Editing a nanobody against a YcnI-like protein

The starting design is a nanobody that lays all three CDR loops against its target, a YcnI-like domain-containing protein from Betaproteobacteria. Every structure and binding effect described here is computed, and none is an experimental measurement.

Target sequence: MIRSAVVLALLAGSAQAHVMLQQKYAPAGSDYKAVFQVAHGCDGAATTGLRVIVPAGVTMAKPAARAGWKLDIETAADQRVTAVRWHGGTLPDTQFDEFAMLLSLPAEAGKLYFKVEQWCGKRKIGWTGIPVAGQAEPEHPAPVLELAPAAGSGHHHH

Starting nanobody: QVQLQESGGGLVQAGGSLRLSCAASGTIFSDNFMGWYRQAPGKERELVAGIFRVGVAQYADSVKGRFTISRDNAKNTVYLQMNSLKPEDTAVYYCAVTELPPGDYLSYTIYWGQGTQVTVSS

Co-folded model of the target and the binder:
């Protein structure tokens, strides 16, 4: 007697658990409003901080202010913004919110990864995973922006 | 190996229309940008229009309102509808596929078609 046990694999990856960019596509060299969406805390705990590492090649980054949050802007010696941190606020696990910055994007086509640290009190989730072709997706992937060549430039410079 | 087959070029009078097609064969990363470039004699090749897999498109200022790019992802085919053609649009038009591989910092590969002549007579 063969018993058919249908194991219903949970296909619901919690896409809402990821920190994600609202807009995932832009022309290279354009001005872009990055909107990082946060829909979950850390195992039910509220989000109390979000630090976004600004990737190399971004020439301007200006974070949005948020009522109820403190804002730290980290810069390199040449004044380029290298990271932005909102902290000291509370985003309950049952709510979502958006954290925004204005960026001047690099002129090169390709993928631009934004490593993000999400804090829930003293706990941290690093959204820093970079995919490798042919391998399983990272457990905590970095938000990604796809950059294409801009019209009118016709450039493949690097 | 990615191969690109362009079609739809030709001779047309000013004010006329042409539709270019380009089919990509072979294995490409799903994250790609398909586009049309053009090169007139003595000029640099320029991106005329391009489109992401999800349908987000961009256009050179000189063709906005006259040209429309679209793609059929099931066929890996990109189309350029060219309306209100001007003699200045005369060029060899090249299809290109820009692959955006995962994992590399701002890395891309471009595959080029052989080109199709568009001639707009006054």
């Amino acid at each position: 007697m063969i018993r058919s046990a249908v194991v219903l694999a949970l296909l619901a990856g919690s896409a809402q658990a990821h920190v994600m960019l609202q807009q995932k596509y832009a022309p290279a060299g354009s001005d872009y409003k990055a909107v990082f969406q946060v829909a979950h805390g850390c195992d039910g705990a509220a989000t109390t901080g979000l630090r976004v590492i600004v990737p190399a090649g971004v020439t301007m980054a200006k974070p949005a202010a948020r009522a109820g949050w403190k804002l730290d802007i980290e810069t390199a010696a040449d004044q380029r913004v290298t990271a932005v941190r909102w902290h000291g606020g509370t985003l309950p696990d049952t709510q979502f919110d958006e954290f925004a910055m204005l960026l001047s994007l690099p002129a090169e086509a390709g993928k631009l990864y934004f490593k993000v640290e999400q804090w829930c009190g003293k706990r941290k989730i690093g959204w820093t995973g970079i995919p490798v072709a042919g391998q399983a997706e990272p457990e905590h992937p970095a938000p990604v922006l796809e950059l294409a060549p801009a019209a009118g430039s016709g450039h493949h410079h690097h | 190996q990615v191969q690109l087959q362009e079609s739809g070029g030709g001779l047309v009078q000013a004010g006329g229309s042409l539709r270019l097609s380009c089919a990509a064969s072979g294995t490409i990363f799903s994250d790609n940008f398909m586009g049309w470039y053009r090169q007139a004699p003595g000029k640099e090749r320029e991106l005329v229009a391009g489109i992401f897999r999800v349908g987000v498109a961009q256009y050179a200022d000189s063709v906005k309102g006259r040209f429309t790019i679209s793609r059929d992802n099931a066929k890996n085919t990109v189309y350029l509808q060219m309306n209100s053609l001007k003699p200045e649009d005369t060029a060899v038009y090249y299809c290109a596929v820009t692959e955006l591989p995962p994992g590399d910092y701002l890395s891309y590969t471009i595959y080029w078609g052989q080109g199709t002549q568009v001639t707009v007579s006054s």

Numbering runs sequentially along each chain and follows no antibody scheme. The binder's Phe33 (CDR1) rests on target Ala148 and Pro149, and its Phe52 (CDR2) on target Tyr25, Glu146 and Ala148. Binder Asp31 forms a salt bridge with target Lys111, while CDR3 spreads over that lysine's strand and nearby loops. Each variant is built from and compared with the incumbent, the best design so far.

1. What does D31Y/L106V do? Predicted binding is sharply reduced, and no reliable pose emerges. Tyrosine cannot keep Asp31's salt bridge to target Lys111. In CDR3, valine is shorter than Leu106, which touches target Pro106 and Leu112. Either edit could be responsible.

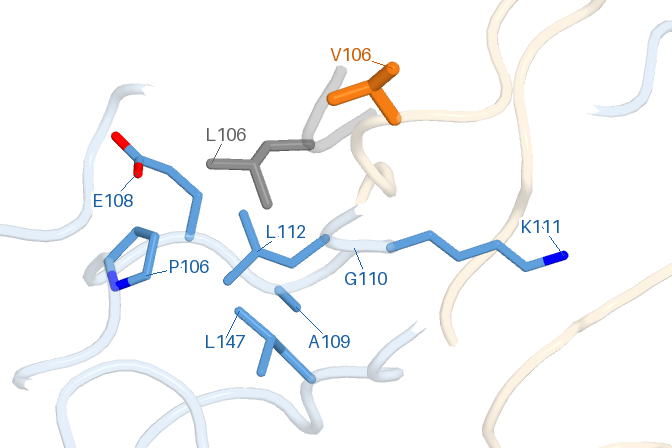
L106V near target Pro106, Lys111 and Leu112, with the old side chain gray, the new one orange and target residues blue. Here and below, any dashes link polar atoms that lie close in one sampled model; the description keeps to bonds found in a majority of the models.

2. How does P102A fare in CDR3? Predicted binding is improved, and the variant becomes the incumbent. Alanine keeps proline's contact with target Pro131 but not with Ala133. Binder Asp104 gains a salt bridge to target Lys115, and binder Leu106 reaches target Leu147, although backbone hydrogen bonds to target Lys111 and Tyr113 disappear. Removing the rigid proline may let the loop settle more favorably.

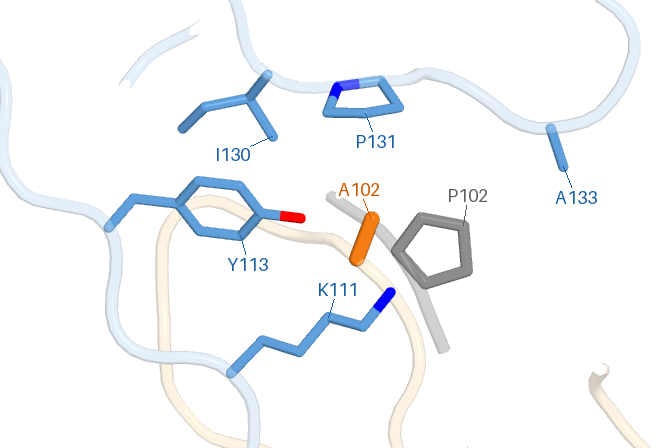
P102A beside target Pro131 and Ala133.

3. What follows from D31N/L100N/D104S? A much weaker binder is expected, with no dependable pose. The edits remove the charges that pair with target Lys111 and Lys115, and put a polar amide where CDR3's Leu100 lies against target Ala109, Gly110, Lys111 and Glu146. Each is a plausible cost.

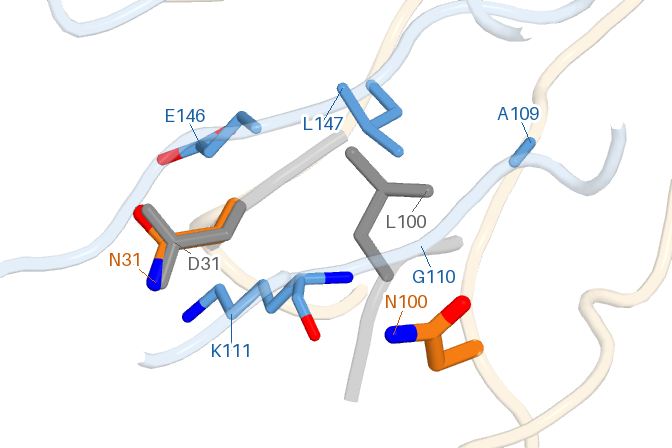
L100N and D31N, laid onto the incumbent's pose, near target Gly110, Lys111 and Glu146.

4. Where does F33L/S107A lead? Predicted binding is greatly reduced. Leucine still meets target Ala148 and Pro149, and CDR3's position 107 only grazes target Ala109 and Gly110 before and after. Elsewhere, the salt bridge to target Lys115 is lost. Leucine may cover its patch less well than a ring, but this pair cannot establish that.

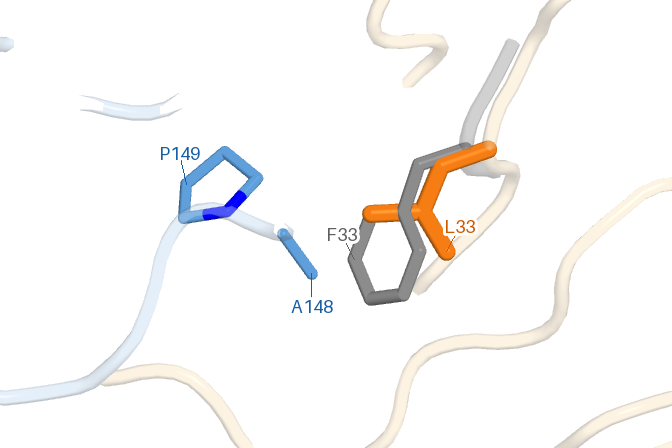
F33L against target Ala148 and Pro149.

5. What happens with F52D? Predicted binding is reduced steeply, leaving no trustworthy pose. Aspartate removes the ring lying across target Tyr25, Glu146 and Ala148, and brings negative charge toward the glutamate. Lost nonpolar contact and repulsion probably both matter.

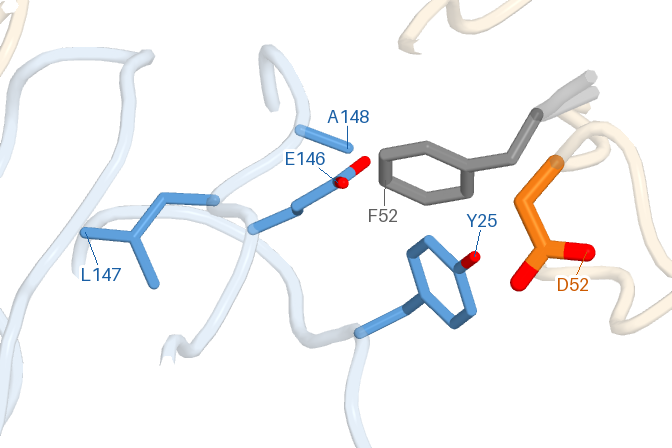
F52D near target Tyr25, Glu146 and Ala148.

6. How does the CDR3 pair D104E/I110D compare? It is expected to be a stronger binder and takes over as incumbent. Glu104 keeps the salt bridge to target Lys115. Where Ile110 touched target His156, Asp110 also hydrogen-bonds to His155, and binder Tyr108 reaches target His158. A polar side chain may suit this histidine-rich tail, though neither edit is tested alone.

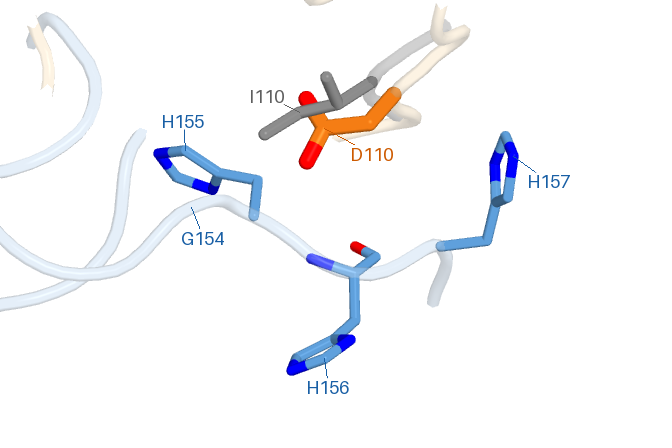
I110D beside target His155 and His156.

7. What comes of F33Y/F52Y? Predicted binding is reduced. Both rings keep their partners, and Tyr52 even adds hydrogen bonds to the backbone of target Glu146 and Ala148. The contacts do not explain the decline. Perhaps burying one or both hydroxyls costs more than those bonds return.

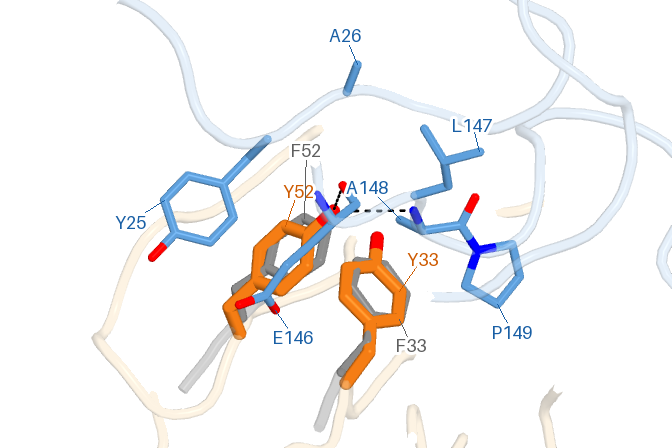
F52Y and F33Y near target Tyr25, Glu146, Ala148 and Pro149.

8. And F33L by itself? The variant is expected to be a far weaker binder, so this edit suffices for a large loss. Leucine again touches target Ala148 and Pro149, but binder Thr98 loses its contact with that proline and binder Leu100 shifts. The broad phenylalanine ring may fill this spot better and support neighboring CDR3 residues.

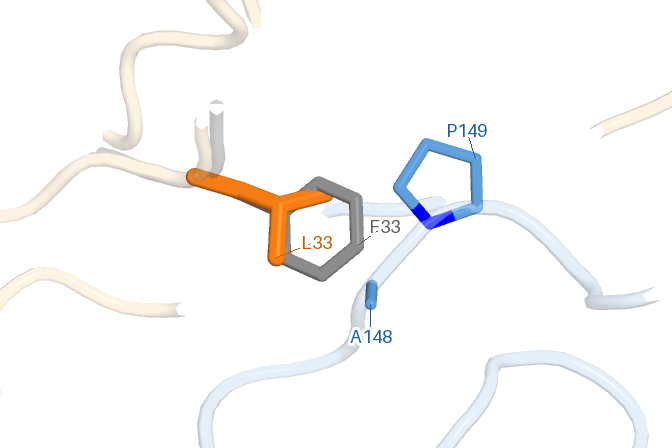
F33L beside target Ala148 and Pro149.

9. What is the effect of S30K/Q58F/Y105K? Predicted binding is improved, and all three edits carry forward. In CDR2, Gln58 touched only target Pro27, whereas Phe58 spreads over Tyr25, Ala26, Pro27 and Ala148. CDR1's Lys30 brings a like charge near target Lys111, and CDR3's position 105 has no lasting contact before or after. The wider nonpolar contact is the likeliest explanation, though no variant isolates it.

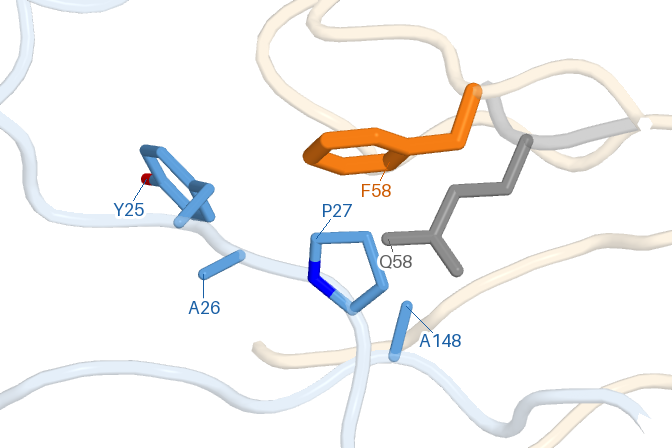
Q58F against target Tyr25, Ala26, Pro27 and Ala148.

10. How does CDR3 respond to A102I/G103F/Y108H? Predicted binding is heavily reduced despite new contacts. Ile102 trades target Pro131 for Tyr113 and Ile130. Phe103 reaches target Gly57, Pro106, Glu108 and Leu112, which glycine did not, and His108 hydrogen-bonds to target Glu108. However, the salt bridge to target Lys115 disappears. The added bulk may force the loop into a less favorable shape.

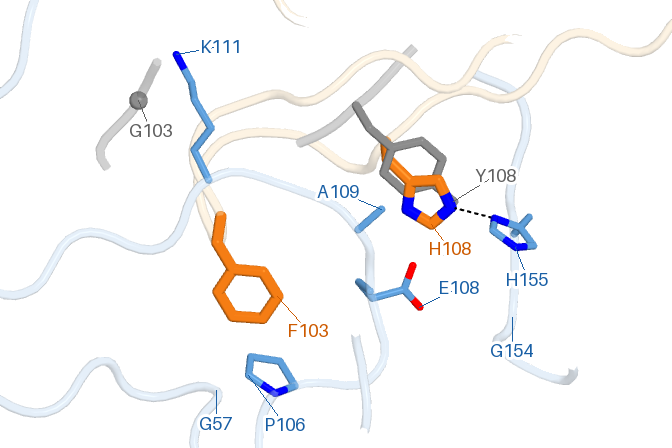
Y108H and G103F near target Pro106, Glu108, Ala109 and His155.

11. What about F52K/V54Y in CDR2? A much weaker binder is expected, and no convincing pose is found. Lysine could in principle pair with target Glu146, but it gives up the ring's flat surface. Tyrosine also adds bulk where Val54 meets target Tyr25, so the cause is uncertain.

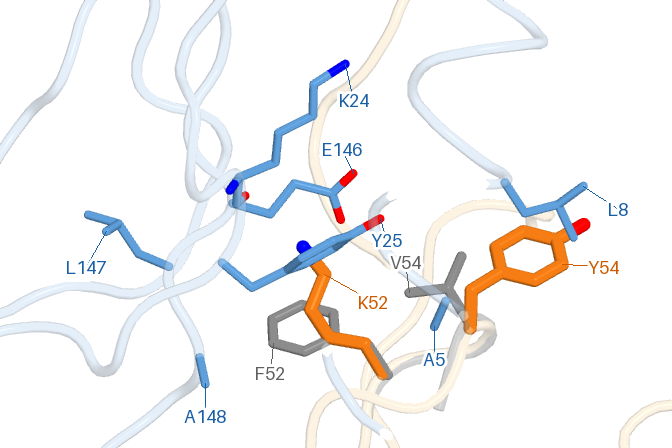
F52K and V54Y, overlaid on the incumbent's pose, near target Tyr25, Glu146 and Ala148.

12. What does F29Y do in CDR1? Predicted binding is essentially unchanged, and the incumbent stays. Phe29 only brushes target Lys111. Tyrosine hydrogen-bonds to it, while binder Leu100 loses contact with the same lysine, so the two changes may cancel.

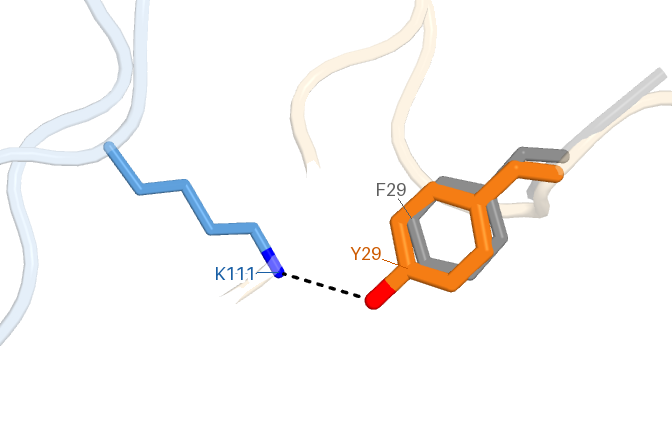
F29Y beside target Lys111.

13. How does F52R turn out? Predicted binding is severely reduced, again without a credible pose. Since both negative and positive charges fare badly here as single edits, the patch formed by target Tyr25, Glu146 and Ala148 appears to favor a nonpolar ring over charge pairing.

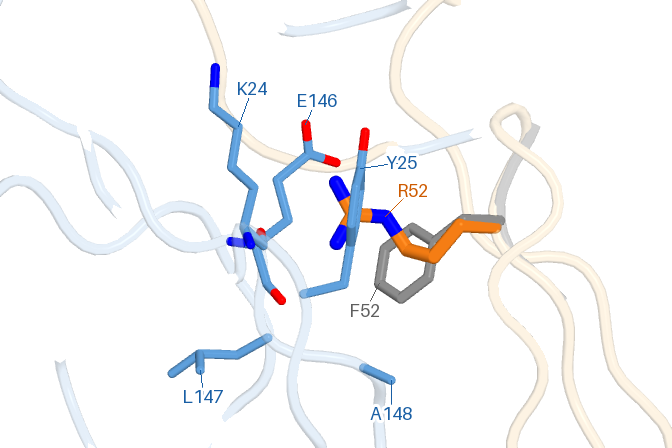
F52R, placed on the incumbent's pose, near target Tyr25, Glu146 and Ala148.

14. What results from L100K/L106F? The variant is expected to be a far weaker binder. Lys100 forms a salt bridge with target Glu146, and Phe106 keeps all of leucine's partners, including target Pro106, Leu112 and Leu147. The contacts offer no clear reason. Charge beside target Lys111 or crowding by the ring could contribute.

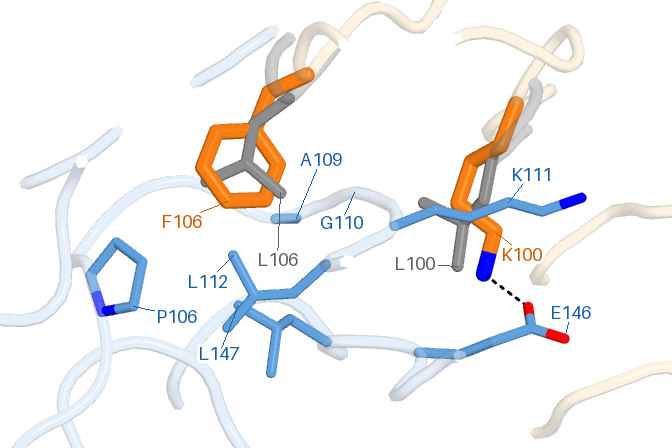
L106F and L100K near target Lys111, Leu112, Glu146 and Leu147.

15. What does F52A/E104R/S107D bring? Predicted binding is greatly reduced. Ala52 retains only target Tyr25, and binder Phe33 picks up contacts with the vacated patch. Arg104 replaces the salt bridge to target Lys115 with a like-charge encounter, while position 107 still scarcely meets the target. The first two edits are the more likely causes.

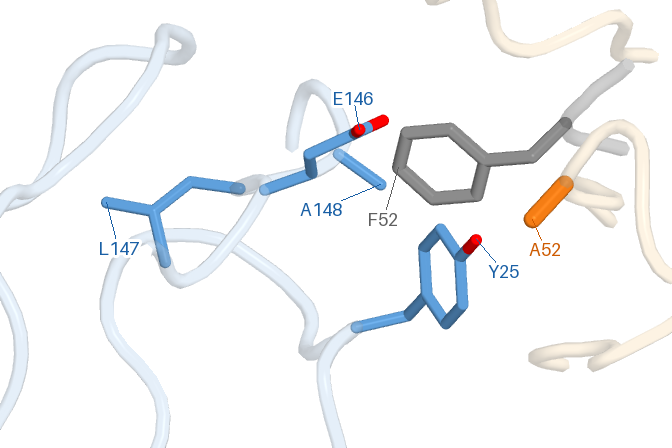
F52A near target Tyr25, Glu146 and Ala148.

The best design overall is variant 9, carrying S30K/Q58F/P102A/D104E/Y105K/I110D. Its interface is modelled with confidence, and its predicted binding is greatly improved over the start.

Final nanobody: QVQLQESGGGLVQAGGSLRLSCAASGTIFKDNFMGWYRQAPGKERELVAGIFRVGVAFYADSVKGRFTISRDNAKNTVYLQMNSLKPEDTAVYYCAVTELPAGEKLSYTDYWGQGTQVTVSS

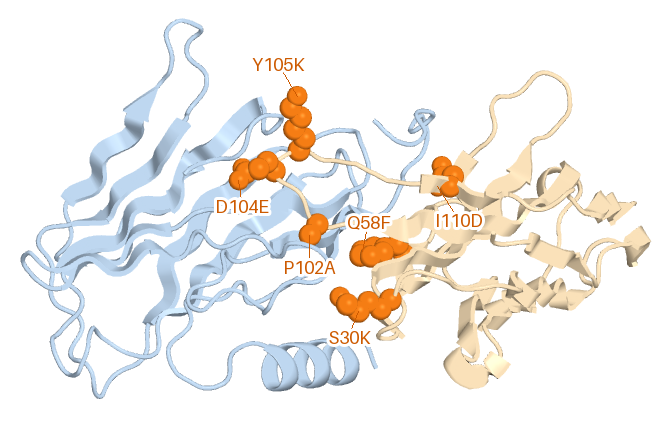
The final complex, with the target pale blue, the binder pale orange and side chains that differ from the start as orange spheres.

For this target, the predictions favor nonpolar rings over its Tyr25 to Pro27 and Glu146 to Pro149 stretches. The evidence is firmest for binder Phe33 and Phe52, with Phe58 a probable help. They also favor a small alanine at binder position 102. Less certainly, since these edits came in groups, they favor leucines at binder positions 100 and 106, and acids at 31 and 104 facing target Lys111 and Lys115. Binder Asp110 has no steady contact in the final model, so its role is doubtful. The predictions argue against charge at binder position 52, leucine at 33, tyrosines at both together, and added bulk at 102 and 103. A new hydrogen bond or salt bridge is not, by itself, a sign of better predicted binding.